The target is a NUDIX domain-containing protein from Planctomycetota.

Target sequence: MNVIQGVVVVVHREGRFLMIQRAPHILAGGAWCFVGGGIEPGETQEAAVVREFREEVGGGVRPIGKVWEYTRPDGMLILHWWLADLEDDALTLNLEEVTQCRWCTPDEIDTLTNVLESNRAFLREVGRALLAPQ

Starting nanobody sequence: DVQLVESGGGLVQPGGSLRLSCAASGDISNIIFMGWYRQAPGKQRELVATILASGKTFYADSVKGRFTISRDNAKNTVYLQMNSLRPEDTAVYYCNAYQSGRRTRGKSYWGQGTLVTVSS

In silico complex, binder last:
């Protein structure tokens, strides 16, 4: 049995998370989510974070640490959620996978009508604390 | 600034146990998570375990069921209880902490590491 492993890239700036809207022809097309994708054979989670961010939105990130894990109910997909710092904000979207991106507060994300449920769970358990005032 | 000091490493036989400690000091407000990484000779550093301020934990698959990360908030100390140790667990273990910034980038801090050797 082959469990698929992937990463999710959490970037925040000025109280907002970077969200992307998935292209209509791919799985869950039109949904809003964090940047992410599959881990390639032999690749570390950190390396996958950097590669997926570059591939989907053209920018650069530095991984900071793993902050969450999601296992799909059937157990066949595990997503490793990583906090990362934005190093290169000259974004160029891969329009075959991403139609747009948006910097959203958690409240703005809650109002979106088509958000992957794992992303809503992330915000409740971790995401809001990452942005809490100090 | 945050200072992290690891301790508890050493030489242990296969099947044995060790408990690592990481004491945090300095300006420890707003630490969002702490964790343990390890690096074996000739290998890339890898995540071992994370503990969030909420107490939720995550583990690398290779250590699930054998290692437990925990936190004593009164002592600002995170522990890694390592049971059923194997030779492949041999590595330098590093403590890590992430401190959030309100309108600024958060900052990661790292300890200098503690060596764990599992060998007969």
């Amino acid at each position: 049995m082959n469990v698929i492993q992937g990463v999710v890239v959490v970037v925040h700036r000025e109280g907002r998370f970077l969200m992307i809207q998935r292209a209509p022809h791919i799985l869950a097309g039109g949904a809003w989510c964090f940047v992410g994708g599959g881990i390639e054979p032999g690749e570390t989670q950190e390396a996958a974070v950097v590669r997926e961010f570059r591939e989907e939105v053209g920018g650069g990130v530095r991984p900071i640490g793993k902050v969450w894990e999601y296992t799909r109910p059937d157990g066949m997909l595990i997503l490793h959620w990583w906090l990362a710092d934005l190093e290169d904000d000259a974004l160029t979207l891969n329009l075959e996978e991403v139609t747009q991106c948006r910097w959203c507060t958690p409240d703005e994300i809650d109002t979106l009508t088509n958000v992957l449920e794992s992303n809503r769970a992330f915000l409740r358990e971790v995401g809001r604390a990452l942005l809490a005032p100090q | 600034d945050v200072q992290l000091v690891e301790s508890g490493g050493g030489l242990v036989q296969p099947g044995g146990s060790l408990r690592l400690s990481c004491a945090a000091s300095g300006d420890i407000s707003n630490i969002i998570f702490m964790g343990w990484y390890r690096q074996a000779p000739g290998k890339q550093r890898e995540l071992v375990a994370t503990i969030l301020a909420s107490g939720k934990t995550f583990y690398a698959d290779s250590v699930k069921g054998r290692f437990t990360i925990s936190r004593d908030n009164a002592k600002n100390t995170v522990y890694l209880q390592m049971n059923s140790l194997r030779p492949e667990d041999t590595a330098v273990y590093y403590c890590n902490a992430y401190q959030s910034g309100r309108r600024t980038r958060g900052k990661s801090y790292w300890g200098q590491g503690t060596l764990v050797t599992v060998s007969s």

All structures and binding outcomes here are computed predictions, not measurements.

## Trial 1

Does the nanobody swap Tyr98→Phe make it less effective at binding the target?

Yes, predicted binding is far worse. In the binder's CDR3, Tyr98 rests against target Ile64 and Leu83, while the Phe variant has no reliable placement. Only the hydroxyl is removed, so it appears important, although the starting contacts do not show why.

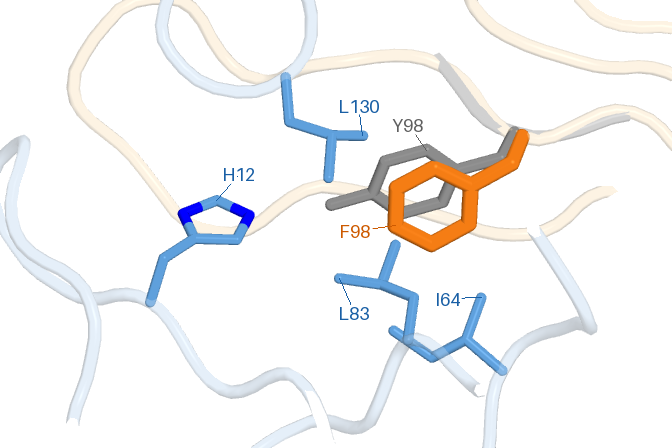
Tyr98→Phe, with the old side chain gray, the new one orange, and target His12, Ile64, Leu83 and Leu130 blue. Throughout, dashed lines are the polar contacts of just the one model drawn; the discussion ignores those that don't recur across predictions.

## Trial 2

Is the Ala53→Asn variant worth synthesizing for tighter binding?

Probably not; predicted binding looks unchanged. Neither side chain at this CDR2 position keeps contact with the target, and the starting design remains the running best.

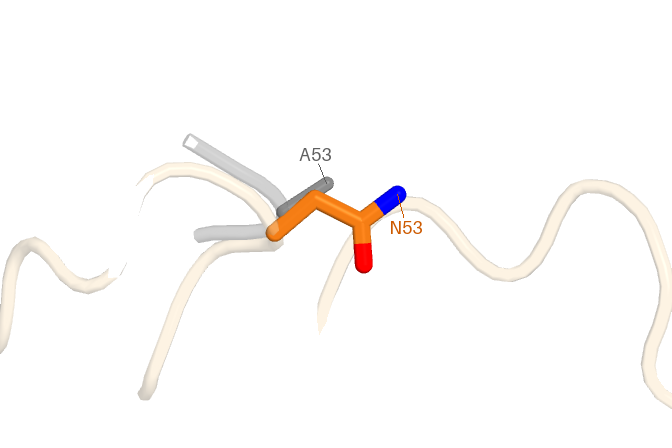
Ala53→Asn, with no target residue near enough to draw.

## Trial 3

Does Ser100→Val + Ser108→Phe tend to improve or spoil binding?

It is predicted to spoil it badly. These CDR3 serines only graze target Leu130 and Ile64, respectively, and replacing them leaves no convincing complex. The larger side chains may crowd the interface, but either could be responsible.

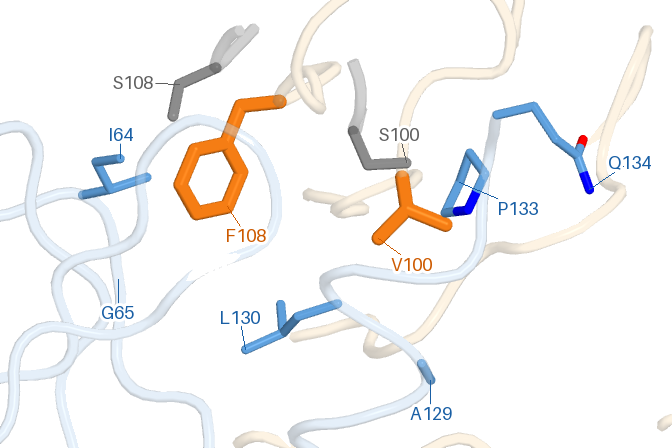
Ser100→Val + Ser108→Phe near target Ile64, Gly65 and Leu130.

## Trial 4

Does Ala53→Asn + Gly101→Ser + Thr104→Ser make the binder less effective?

No, it is modelled as about equally effective. Binder positions 53 and 101 stay disengaged. Ser104 in CDR3 gains contact with target Arg13 and Glu14, to no evident benefit, and the swaps are not kept.

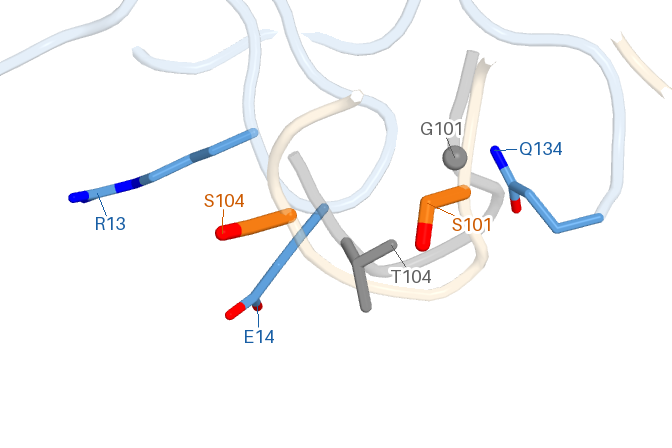
Gly101→Ser + Thr104→Ser near target Arg13, Glu14 and Gln134.

## Trial 5

Is Thr50→Ala + Phe58→Trp + Ser108→Gly worth making?

No, it is expected to bind far worse. In CDR2, Thr50 hydrogen-bonds to the backbone of target Lys66, and Phe58 lies along target Val67, Trp68 and Glu69. The variant cannot be placed reliably. Losing the threonine hydroxyl is one plausible cause, though no swap is isolated.

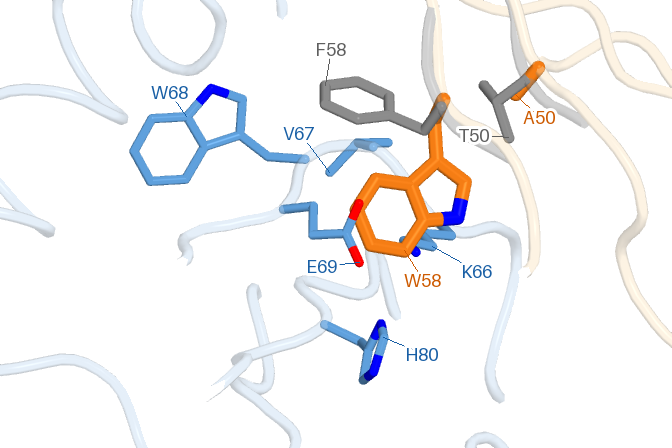
Thr50→Ala + Phe58→Trp near target Lys66, Val67, Trp68 and Glu69.

## Trial 6

Does Ser108→Ala help or harm binding?

It helps in the prediction, and becomes the running best. Both side chains merely brush target Ile64, and the gains appear elsewhere. Binder Tyr37 and Asn96 form hydrogen bonds to the target backbone at Lys66 and Ile64, respectively, and binder Gln44 forms one to target Thr44. Shedding a hydroxyl beside a nonpolar residue may let the surfaces settle together.

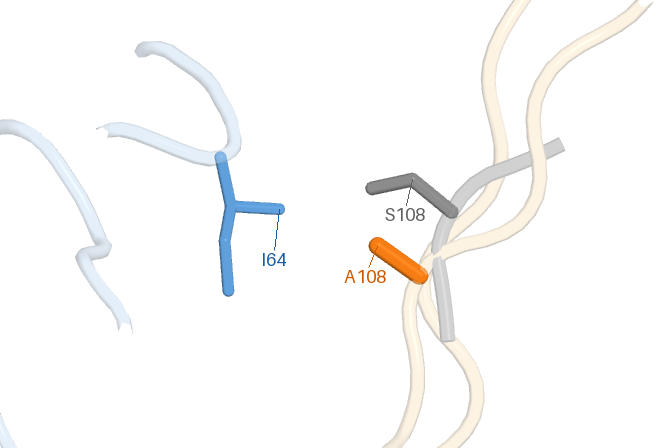
Ser108→Ala beside target Ile64.

## Trial 7

Does Thr50→Gly + Gly106→Arg weaken the binder?

Yes, predicted binding falls sharply, with no dependable pose. Glycine cannot supply binder Thr50's side-chain hydrogen bond to target Lys66, and arginine adds bulk where binder Gly106 skims target His12. Either might explain the loss.

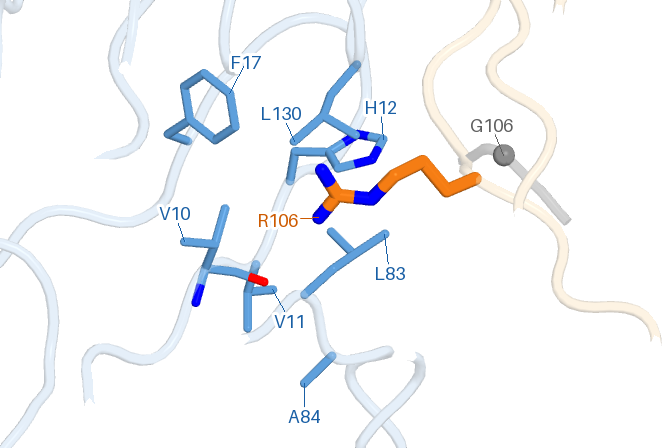
Gly106→Arg near target His12, Phe17 and Leu83.

## Trial 8

Would Phe58→Trp + Tyr98→Trp be worth synthesizing?

No, its computed binding is much worse. In the running best, binder Phe58 covers the target strand from Lys66 to Glu69. Binder Tyr98 hydrogen-bonds to target His12 and nestles against Ile64, Leu83 and Leu130. No credible complex emerges with the tryptophans, perhaps because one or both are too large.

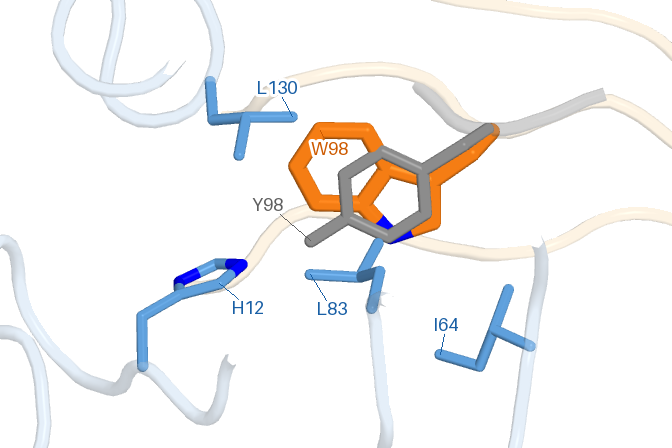
Tyr98→Trp near target His12, Ile64, Leu83 and Leu130.

## Trial 9

Does Ile32→Thr + Ala53→Asn + Thr104→Ser improve or spoil binding?

The prediction suggests neither, so the running best stands. Thr32 in CDR1 meets target Leu130 as isoleucine does, suggesting that a smaller branched side chain suffices. Binder positions 53 and 104 have no lasting contact before or after, and binder Arg105 stops resting on target Asp85.

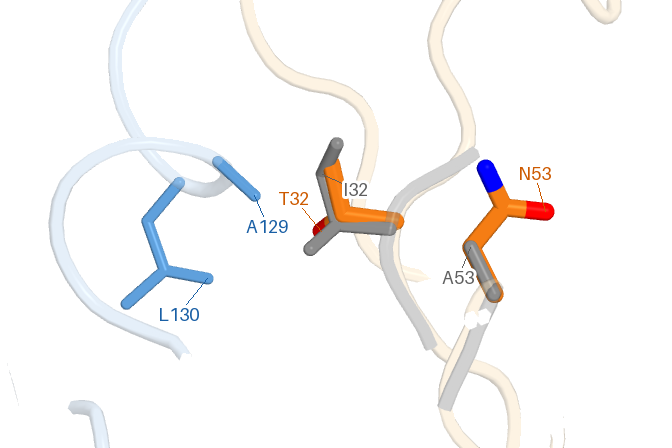
Ile32→Thr + Ala53→Asn near target Ala129 and Leu130.

## Trial 10

Does Thr50→Tyr + Arg103→Tyr render the binder less effective?

Yes, it is predicted to be far less effective and finds no settled position. Binder Arg103 only grazes target Glu14, so the likelier cause is a large ring replacing Thr50 where it bonds to the target backbone at Lys66. The pairing leaves that unproven.

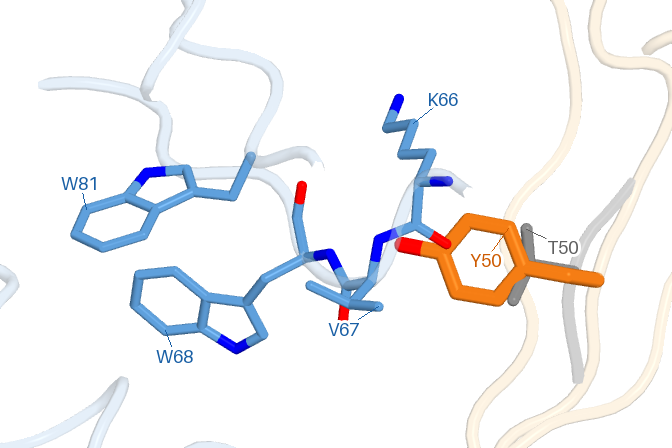
Thr50→Tyr near target Lys66, Val67, Trp68 and Trp81.

## Trial 11

Is Phe33→Leu + Lys56→Arg + Arg102→Leu worth making for tighter binding?

Likely yes: predicted binding improves, making this the running best. Leu33 in CDR1 keeps phenylalanine's contacts with target Gly65 and Leu83 but gives up Ile64 and Val67. Arg56 in CDR2 retains the salt bridge to target Glu125 and also reaches Val126. Binder position 102 trades a light touch on target Gln134 for others on Glu14, Gly15 and Leu131.

The pose shifts as well. Binder Leu52 now meets target Leu130, and binder Tyr98 hydrogen-bonds to target Asp85. Binder Tyr37 moves its hydrogen bond from the backbone of target Lys66 to that of Ile64 and leaves Trp82, while binder Gln44 releases target Thr44. The new fit may explain the gain, but no single swap can take the credit.

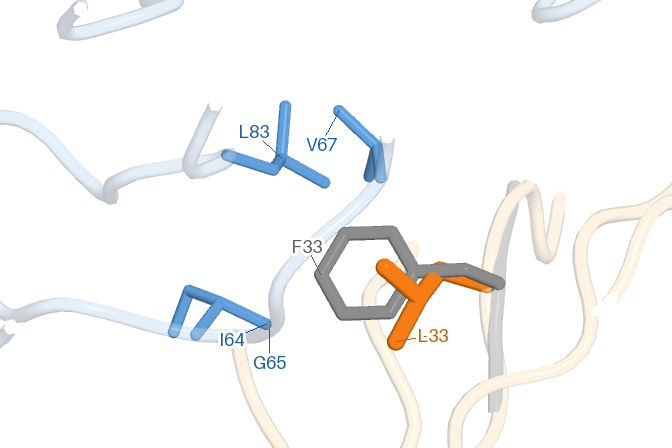
Phe33→Leu near target Ile64, Gly65, Val67 and Leu83.

## Trial 12

Does Arg105→Pro + Ala108→Ser tend to strengthen or weaken binding?

It is predicted to weaken it. Despite lying against the like-charged target Arg13, binder Arg105 forms a salt bridge with target Asp89 and a hydrogen bond to the backbone of Leu86. Proline keeps none of this. Binder Ser108 still brushes target Ile64 but no longer Asp85, and binder Leu33, Leu47 and Leu52 lose packing. Since serine also undoes an earlier gain, both swaps may contribute.

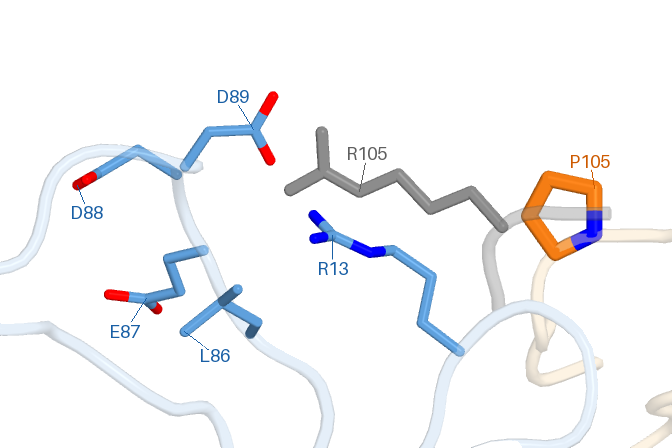
Arg105→Pro near target Arg13, Leu86 and Asp89.

## Trial 13

Does Thr50→Ser make the binder less effective?

Yes, modelled binding is far worse. Serine preserves the hydrogen bond to the backbone of target Lys66, yet binder Leu33, Leu52 and Tyr98 lose their packing against target Leu83, Leu130 and Asp85, respectively. Threonine's methyl group may therefore help hold the surrounding interface in place.

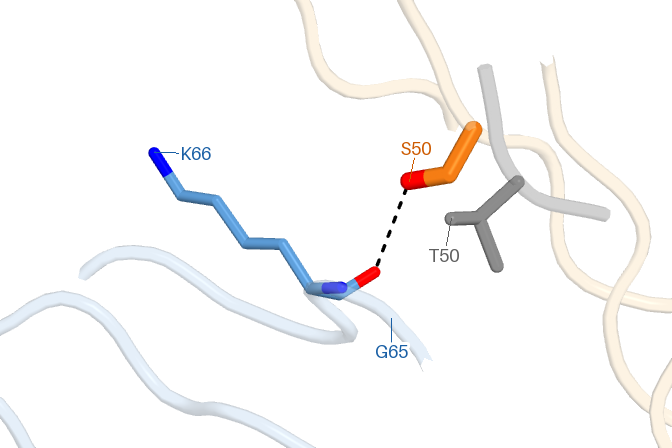
Thr50→Ser beside target Gly65 and Lys66.

## Trial 14

Does Asn30→Glu + Ala53→Asn merit synthesis?

Probably so: it is predicted to bind better and becomes the running best. Binder position 30 loses its faint contact with target Gln134. Unlike alanine, binder Asn53 hydrogen-bonds to the backbone of target Leu130 and leans on Gln134. Binder Leu33 and Leu47 also gain contact with target Ile64 and Gly65, respectively. Asn53 is idle in earlier trials, so the shifted pose may bring it within reach, though Glu30 could also contribute.

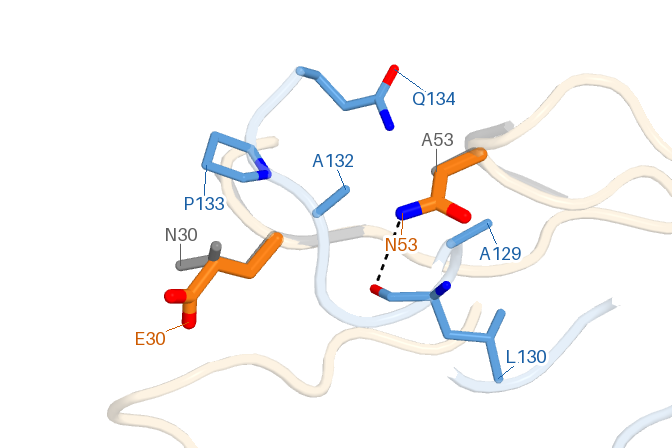
Asn30→Glu + Ala53→Asn near target Leu130, Pro133 and Gln134.

## Trial 15

Does Asn53→Asp improve or spoil binding?

It spoils predicted binding severely. Binder Asp53 touches and hydrogen-bonds to target Gln134 but loses the bond to the Leu130 backbone, and binder Leu33, Leu47 and Thr50 lose packing. Aspartate lacks asparagine's hydrogen-bond donor. Since alanine lacks it too and is tolerated earlier, a negative charge near backbone oxygens may add to the cost.

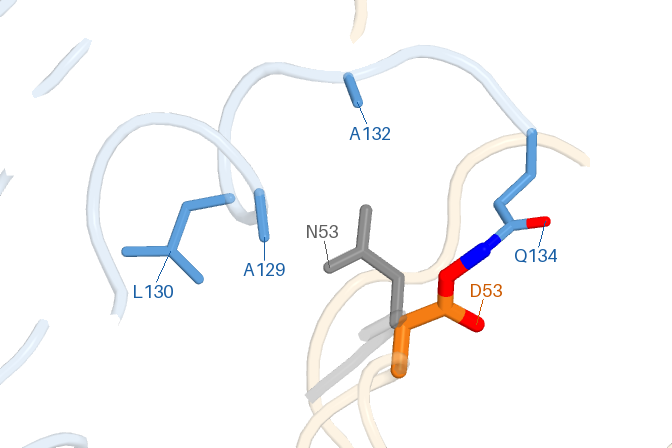
Asn53→Asp near target Ala129, Leu130, Ala132 and Gln134.

## Trial 16

Does Ile32→Trp + Thr50→Glu weaken the binder?

Yes, it is expected to bind far worse, and its placement becomes uncertain. Tryptophan may overfill binder Ile32's place against target Leu130, while glutamate brings length and charge where binder Thr50 fits against target Lys66. Their effects cannot be separated.

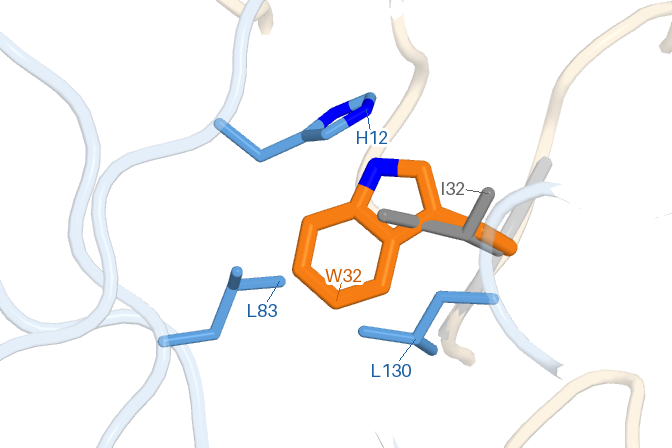
Ile32→Trp near target His12, Leu83 and Leu130.

## Trial 17

Is Phe58→Met + Tyr98→Met + Ser100→Asp worth synthesizing?

No, predicted binding is much poorer, with no trustworthy pose. The swaps remove binder Phe58's ring from target Lys66 and Trp68, and binder Tyr98's ring and hydroxyl from target Ile64, Leu83 and Asp85. They also replace binder Ser100, which now hydrogen-bonds to target His12. Any of these could matter.

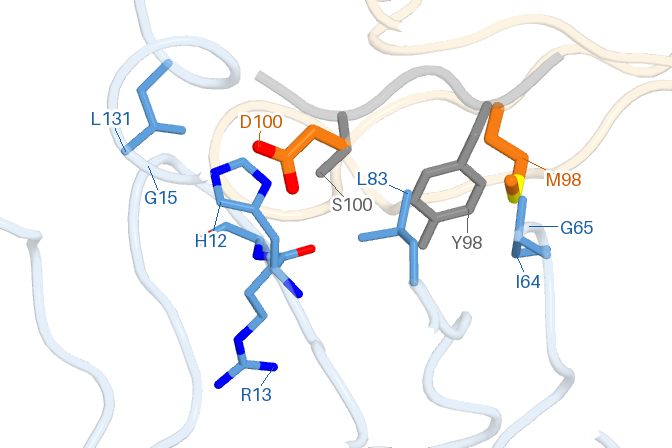
Tyr98→Met + Ser100→Asp near target His12, Ile64 and Leu83.

## Trial 18

Does Phe58→Tyr + Gly101→Leu help or harm binding?

It is predicted to harm it greatly. Binder Tyr58 stays on target Trp68 but trades Lys66 for packing and a backbone hydrogen bond at Val67. Binder Leu101 loses glycine's light contacts with target His12, Glu14 and Gly15. Binder Arg56 loses its salt bridge, and Leu47 and Leu52 lose packing. These losses seem to outweigh the new bond, whichever swap causes them.

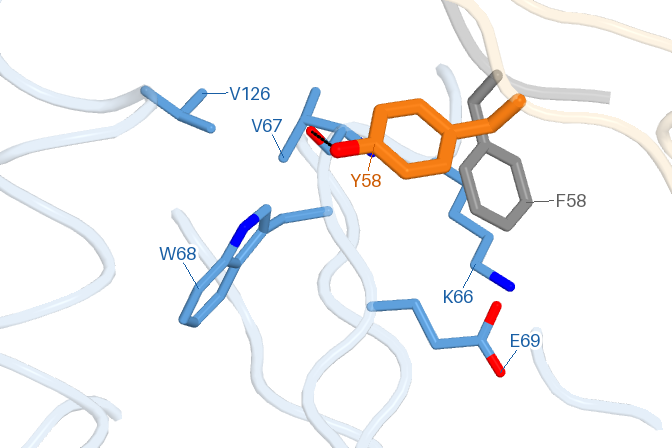
Phe58→Tyr near target Lys66, Val67 and Trp68.

## What the target wants

The best design comes from trial 14 and is predicted to bind far better than the start, with a confidently modelled interface. It carries Asn30→Glu + Phe33→Leu + Ala53→Asn + Lys56→Arg + Arg102→Leu + Ser108→Ala.

Final sequence: DVQLVESGGGLVQPGGSLRLSCAASGDISEIILMGWYRQAPGKQRELVATILNSGRTFYADSVKGRFTISRDNAKNTVYLQMNSLRPEDTAVYYCNAYQSGLRTRGKAYWGQGTLVTVSS

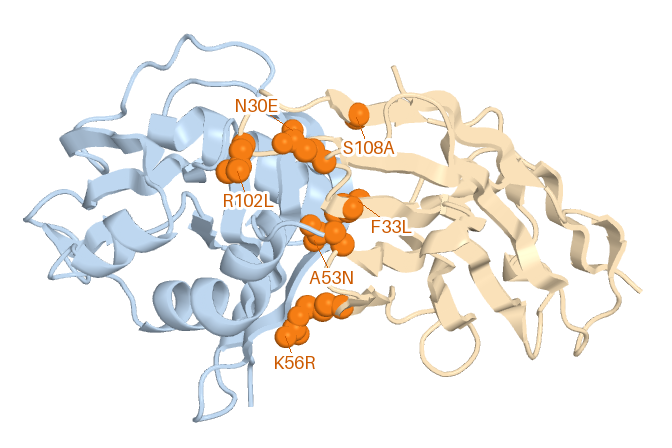
The final complex, with the target pale blue, the binder pale orange and the changed side chains as orange spheres.

The predictions favor a binder that follows the target strand from Ile64 to Trp68. Binder Tyr37, Thr50 and Asn96 hydrogen-bond to its backbone, while Leu33, Leu47 and Phe58 provide nonpolar cover. Single swaps give the clearest preferences on the binder: threonine over serine at 50, tyrosine over phenylalanine at 98 beside target Leu83 and Asp85, a neutral amide over an acid at 53, and alanine over serine at 108.

Around this core, the favored design sets Ile32 and Leu52 against target Leu130, offers Ser100's hydroxyl to target His12, and pairs Arg56 and Arg105 with target Glu125 and Asp89. The predictions argue against replacing binder Thr50 or Tyr98, even conservatively, or placing aspartate at 53. Replacing Phe58, putting proline at 105, and adding bulk at 100, 106 or 108 also look unfavorable, although that evidence comes only from combined swaps.